The starting design was a 77-residue minibinder directed at a SEFIR domain-containing protein from Pseudonocardiaceae. All structures and outcomes described here are a structural model's predictions and have not been verified by measurement.

Target sequence: MVMKNPPRVFVSYTHDSAEHKDQVLLFSQFLVAQKIDIILDQWFLENRQDWYTWAIGNIASADFVLTIASDRYKRAAEGAVTREDNRGLQAEAALLRENLEENRPLWMTKILPVVLPGHRVEEIPIFLQPRTADHYVVTEFTVAGAESLLRVLTGQPPHVRPELGRTPDLPPHQPVPAPSGHNVQNINSSGGTINAVQGGTQNFYGR

Starting design: DDTLVYFETDKGSKNVSKVLDKARKDGYTIISLSKVSTDDDGNTTYEYDLKDSKGNPYDLVIVLFKNDLYSFLFKVQ

The two are predicted to dock like this:
């Protein structure tokens, strides 16, 4: 199902280099062109910002959070010392970790680790489970190159589960009839029968 | 260079004094309130300068966001 309103998507990333910042900016611009409402720090630099309340508010209200894999992102998110973005990103990662601990089913769907061209899956922080949960590789800034991510952001899965079919009717096998009467019969003997017989109806049997 | 050594949320609380009392119990000395900022929605961030028992510097950032409290303790350098 395609979402009616543009999804609001917060981009969590580190300022590794001018080239990385530019790559994230271009990626974000591409997503905006696909009707994704991106929240990116680079678009709010001229406003006075309290980065803590800005991050807390936007992470809480966004439909998705993109975590942009990079060497510095992994280090800062895992608590390793970084020289440039240590407080801001460490705070964001702590928020994401706490949200996962508090409500993992919800936050597993909201946090989307992204691997941009020139980066590796190993640059995803361990708490985001790069080996056991989904991540999104973007090979180029085109619909085709970002297809898996765009399908999640827009609610357009590549396959739709078919409706369940009907349970087949599997009646019990028929019991093997006793040797009829042969008599065998049963001729035997008595009674037991039970009844033996009577009853005129043969269903019996009988006979 | 700062390292986040502690993070906590206290949902439904605006009790800054409780966080400061916890820091004192954990062996930190509160040196000063170095920054207070408030955003357009009334959310407030406090930054306190702390030191541990060995004199190492820390910054405690306490954020009141709506009805919740977030605290971050950074070891400086």

The binder laid five strands against a largely helical patch of the target. In the middle, its strands 4 and 5 presented V61, V63, F65, Y70, F72 and F74 to a surface that included target Y52, I56, R87, A91 and L95.

Strand 1 ran along one side, from binder D1 at target T82, past L4 at target Q90 and F7 at target A94, L95 and E98, to T9 and K11, which paired with target E98 and E102. On strands 2 and 3, binder S37, D39 and T45 made hydrogen bonds to target D50 and T53. The binder's D2, E47 and D59 all formed salt bridges with target R87.

## Round 1: S37T

S37T left the predicted binding about where it was. Binder S37, on strand 2, had hydrogen-bonded to target D50, whereas threonine simply rested against that aspartate. The added methyl group may have offered enough contact to offset the lost bond. The starting design remained the current lead.

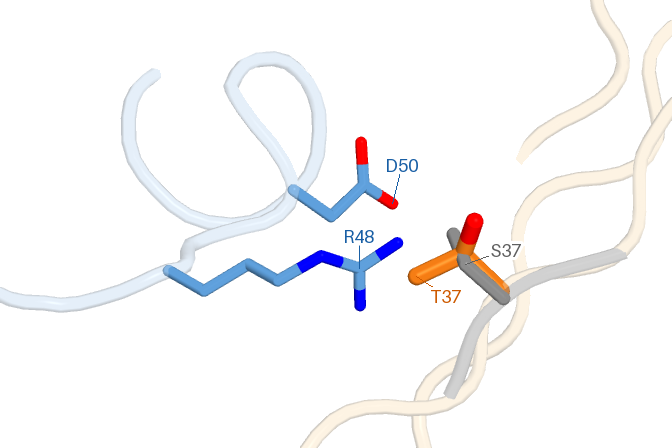
Binder S37T beside target R48 and D50, with the old side chain in gray, the new one in orange and target residues in blue. These views use one predicted model apiece and draw its polar contacts as dashes; some don't hold up in repeat predictions, and the text doesn't count them.

## Round 2: T45H

T45H made the design less likely to bind, by the model. Binder T45, on strand 3, had hydrogen-bonded to target D50. Histidine found no lasting partner on the target, and the binder settled in a different pose. The ring may have been too large for a place that suited a compact side chain, and the replacement was dropped.

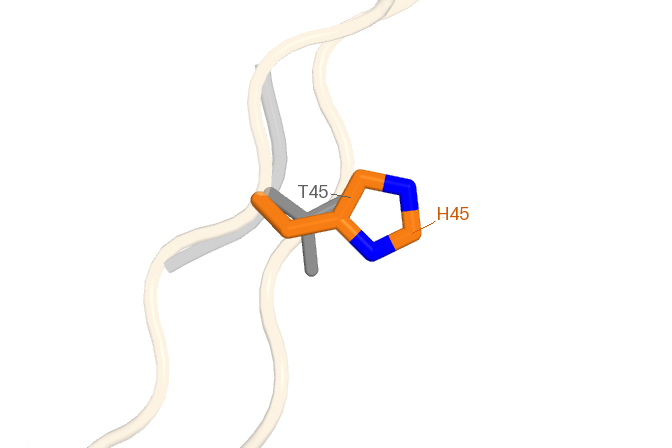
Binder T45H, with no target residue near enough to be drawn.

## Round 3: Y70Q

The calculation strongly disfavored Y70Q. Binder Y70, on strand 5, had lain against target I56 and L95, and with glutamine there the model could not place the binder reliably. A flexible amide is probably a poor substitute for a broad ring over these aliphatic side chains, so the tyrosine stayed.

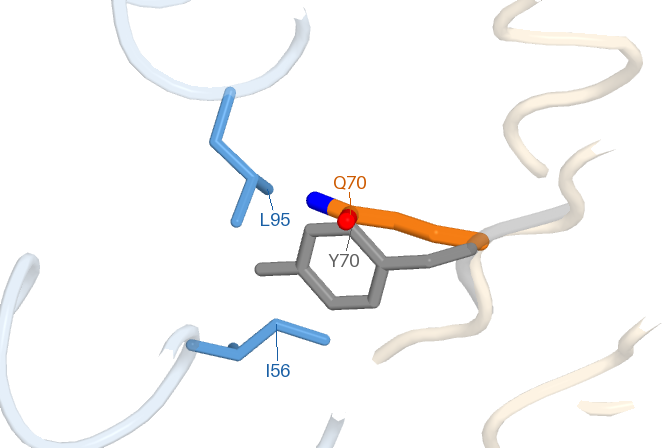
Binder Y70Q with target I56 and L95.

## Round 4: L4R+F74L

L4R+F74L was predicted to weaken binding greatly. Binder L4, on strand 1, had touched target Q90 and made a backbone hydrogen bond to it, while F74, on strand 5, had leaned on target R87. The variant had no dependable docking position. Arginine added positive charge near target R87, and leucine removed a flat face of the kind that arginines often lie against. Either could have been responsible, and neither was kept.

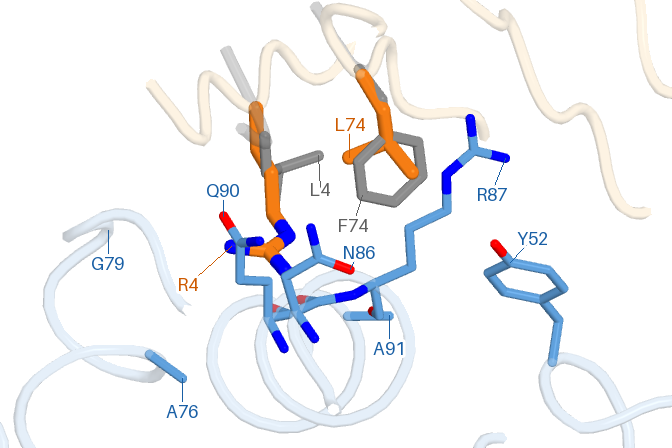
Binder L4R+F74L among target residues including Y52, R87, Q90 and A91.

## Round 5: D1S

D1S was favored by the calculation. Binder D1, at the start of strand 1, had made a backbone-to-backbone hydrogen bond with target T82. Serine only brushed target T82, R83, E84 and N86, so the contacts did not explain the gain. One possibility is that removing a negative charge eased repulsion from the acidic E84 and D85 in this target loop. The D1S design became the current lead.

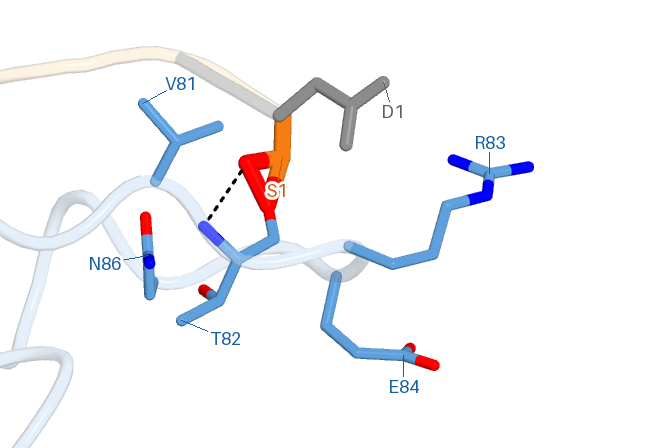
Binder D1S along target V81, T82, R83, E84 and N86.

## Round 6: D39I+F72Y

With D39I+F72Y, the design was far less likely to bind, by the model. In the current lead, binder D39 on strand 2 hydrogen-bonded to target T53, and F72 on strand 5 sat against target Y52 and A91. The variant could not be positioned with any certainty. Isoleucine cannot make the side-chain hydrogen bond, and tyrosine may have pushed a hydroxyl into a mostly nonpolar space. Their separate effects were unknown, and both were discarded.

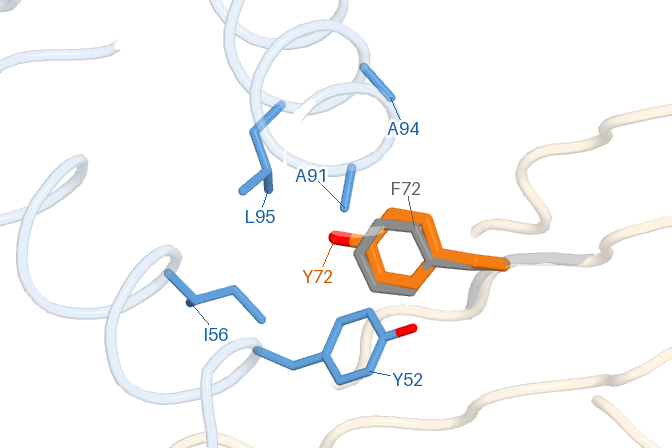
Binder F72Y with target Y52, I56, A91, A94 and L95.

## Round 7: T45I+F74D

T45I+F74D was heavily disfavored by the calculation. The pair removed both the hydroxyl that binder T45 offered to target D50 and the ring that binder F74 set against target R87, and no trustworthy pose emerged. Aspartate might in principle pair with the arginine, but any such benefit did not rescue this combination. The loss could not be assigned to one replacement, and the current lead was unchanged.

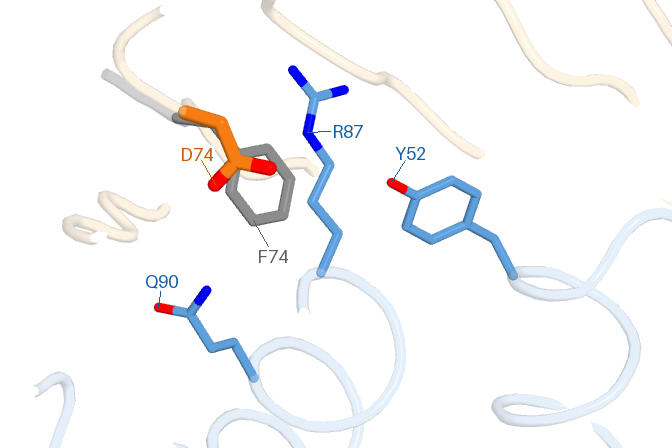
Binder F74D with target Y52, R87 and Q90.

## Round 8: Y70A+F72W

The model predicted much weaker binding for Y70A+F72W. These neighbors on the binder's strand 5 had together covered target Y52, I56, A91 and L95. With one shrunk and the other enlarged, the binder's placement became uncertain. Losing the ring at position 70 could have been enough, judging by round 3, although tryptophan may also have crowded the interface. Neither was carried forward.

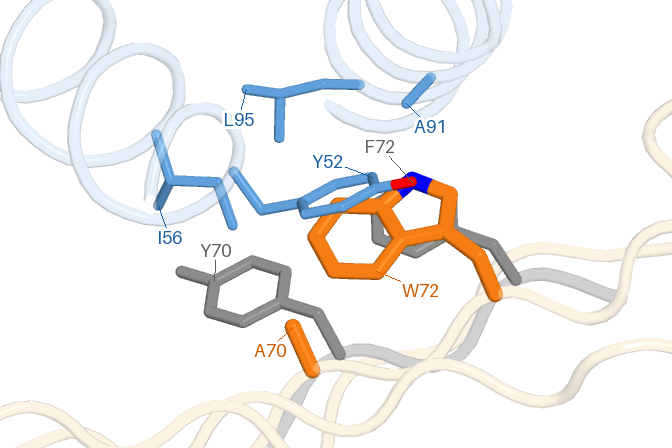
Binder Y70A+F72W with target Y52, I56, A91 and L95.

## Round 9: F74H

F74H on its own was predicted to weaken binding sharply. Binder F74 had rested on target R87, and with histidine the model no longer arrived at a reliable complex. Histidine is flat but smaller and more polar, which suggests that this spot needed the broad nonpolar face of phenylalanine. That reading also fits the paired replacements that put leucine or aspartate here. The phenylalanine was retained.

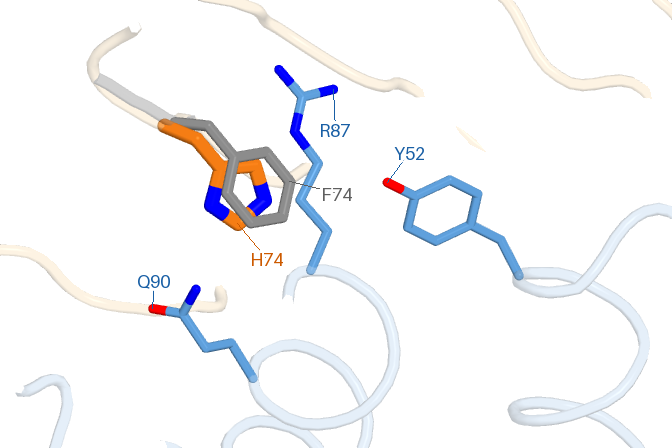
Binder F74H with target Y52, R87 and Q90.

## Round 10: D2S

D2S made the design more likely to bind, by the model. Binder D2, on strand 1, had lain against target R87 and formed a salt bridge with it. Serine made a hydrogen bond to the arginine instead and kept the backbone hydrogen bond to target Q90. Elsewhere, binder E47 lost its own salt bridge to target R87, and binder S37 came to rest against target D50.

A gain despite losing salt bridges is not obvious from the contacts. The binder may have crowded more acids around one arginine than was useful, or the aspartate may have been repelled by target D85. The design carrying D1S+D2S became the current lead.

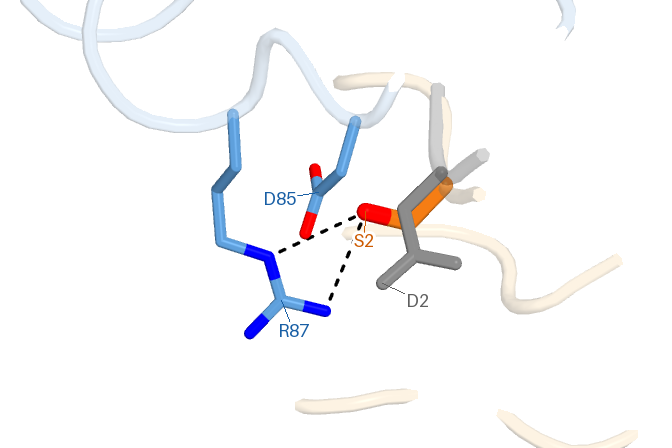
Binder D2S with target D85 and R87.

## Round 11: T45V

T45V was neither favored nor disfavored by the calculation. Binder T45 had both touched and hydrogen-bonded to target D50, while valine, which has nearly the same shape, lay against target D50 and Y52. Binder S37 switched from resting on target D50 to hydrogen-bonding with it, and binder D39 lost its bond to target T53. Set beside the result for histidine, this suggests that size mattered more than the hydroxyl at position 45. The current lead kept its threonine.

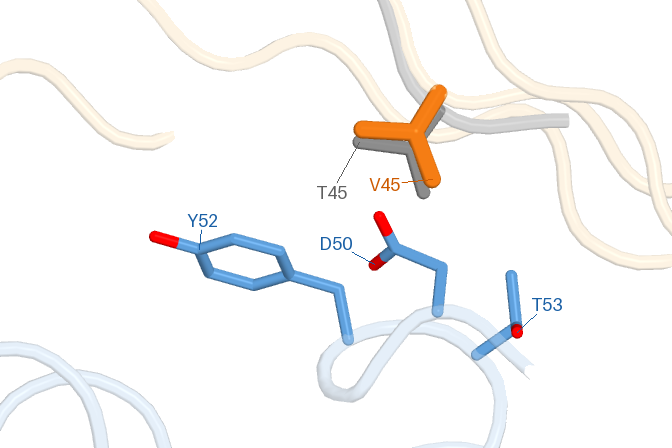
Binder T45V with target D50, Y52 and T53.

## Round 12: S1Y+F65S

S1Y+F65S left the design much less likely to bind, by the model. In the current lead, binder S1 hydrogen-bonded to the backbone of target T82, and F65, on strand 4, covered target T53, I56 and G57. No credible pose was found for the variant. Serine would leave that stretch of helix largely bare, and tyrosine might be too bulky beside the target loop, but the two effects could not be separated. Both replacements were set aside.

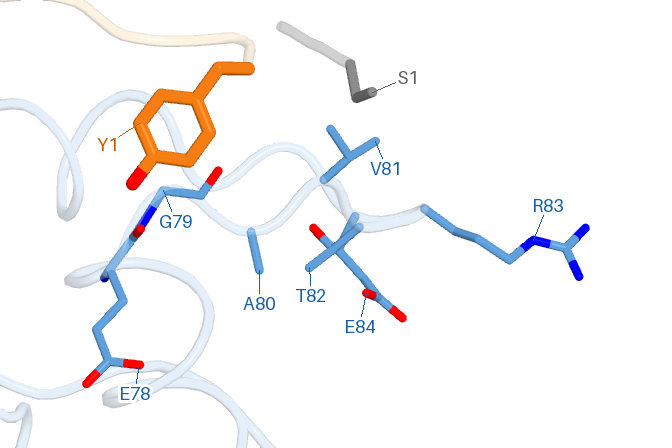
Binder S1Y beside the target stretch from E78 to E84.

## Round 13: V61D

The calculation disfavored V61D by a wide margin. Binder V61, on strand 4, had sat against the ring of target Y52, and with aspartate the binder had no well-defined place on the target. Burying a charge against that ring was probably costly, even with target R87 nearby, and aspartate also suits a strand less well than valine does. The valine stayed.

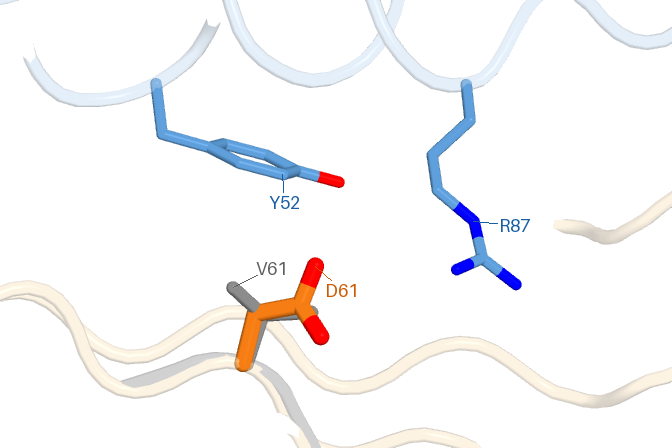
Binder V61D with target Y52 and R87.

## Round 14: V63T

V63T was predicted to weaken binding severely. Binder V63, also on strand 4, had nestled against target Y52 and I56, and the threonine variant could not be docked with confidence. Since the replacement only exchanges a methyl for a hydroxyl, polarity was the likely problem. Valine and threonine had been interchangeable at binder position 45, beside an aspartate, but here a hydroxyl would face largely nonpolar surroundings. The current lead stood.

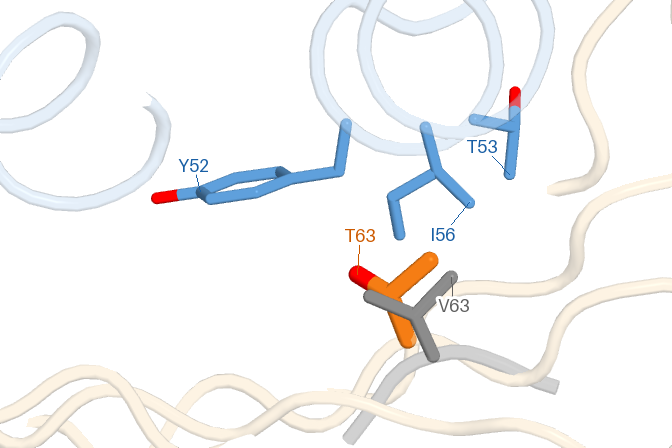
Binder V63T with target Y52, T53 and I56.

## Round 15: V36K+Q77H

V36K+Q77H was predicted to strengthen binding. Binder Q77, at the end of strand 5, had only grazed target V81, whereas histidine settled against it. Binder position 36, on strand 2, had no persistent contact with the target as either valine or lysine, though the neighboring S37 went from leaning on target D50 to hydrogen-bonding with it.

The histidine ring offered a plausible explanation, but the lysine could have contributed through its charge or its effect on the fold. Neither was tested alone, and both entered the current lead.

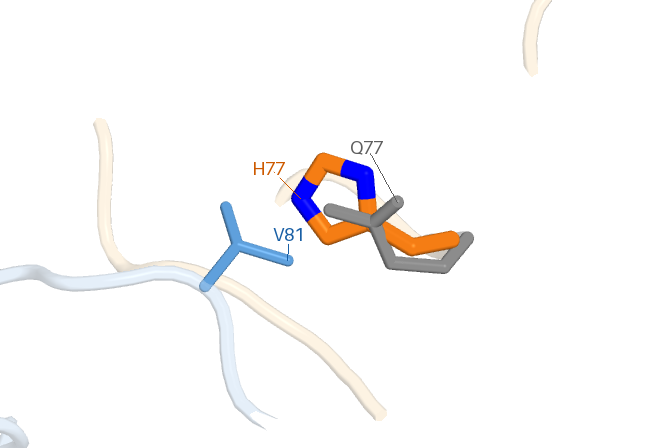
Binder Q77H with target V81.

## Round 16: D40K

D40K made the design about as likely to bind as before, by the model. Binder D40, in a loop, had hydrogen-bonded to target Q49 through both backbone and side chain, while lysine did not engage the target consistently. Binder D39 shifted its contact from target Q49 to D50, and binder T45 lost its hold on target D50. These peripheral contacts apparently contributed little, and the replacement was not adopted.

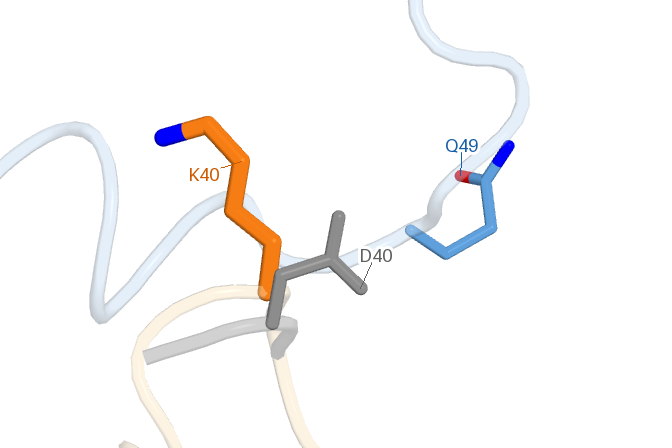
Binder D40K with target Q49.

## Round 17: F65Y

F65Y brought no clear change in predicted binding. Tyrosine lay over target T53, I56 and G57 just as the binder's phenylalanine had. The ring presumably supplied the useful contact, with room for a hydroxyl that added little. The current lead kept F65.

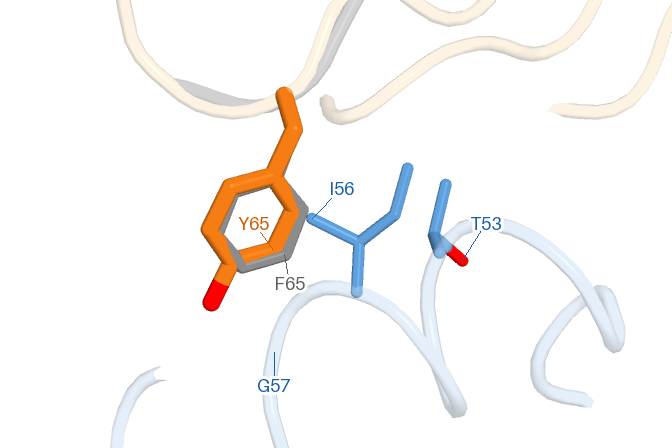
Binder F65Y with target T53, I56 and G57.

## The resulting design

The best design overall carried D1S+D2S+V36K+Q77H. The calculation favored it far above the starting design and placed its interface with confidence.

Final design: SSTLVYFETDKGSKNVSKVLDKARKDGYTIISLSKKSTDDDGNTTYEYDLKDSKGNPYDLVIVLFKNDLYSFLFKVH

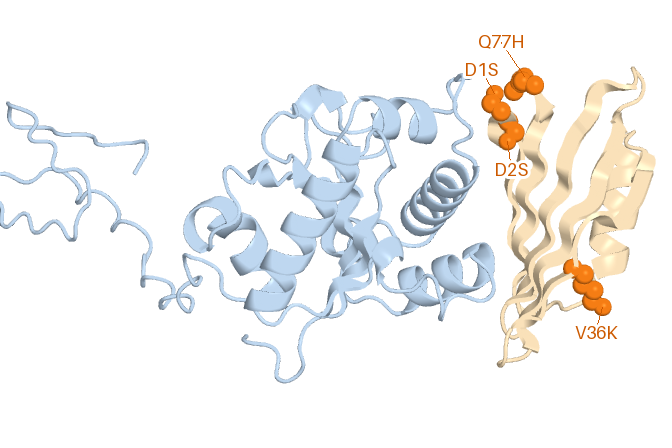
The whole final complex, with the target in pale blue, the binder in pale orange and the side chains that differ from the start as orange spheres.

## What the predictions favor

The predictions favored a nonpolar center on the binder's strands 4 and 5. That meant valines at 61 and 63 against target Y52 and I56, tyrosine at 70 over target I56 and L95, and phenylalanine at 74 against target R87. A more polar replacement at any of these positions was strongly disfavored. Either phenylalanine or tyrosine served at binder position 65. Binder F72 and L4 were changed only in pairs, so the case for keeping them was less direct.

At the edges, the model preferred small, neutral serines to aspartates at binder positions 1 and 2, and it favored histidine at 77, against target V81, together with lysine at 36. Near target Q49 and D50, individual hydrogen bonds appeared dispensable, though binder position 45 did better with compact threonine or valine than with histidine. Binder F7, T9, K11 and D59 kept their contacts with the target but were never varied.

For this target, the calculations point toward preserving the aromatic and aliphatic center, keeping new charges and polar groups away from its tight contacts, and seeking gains at the binder's two ends.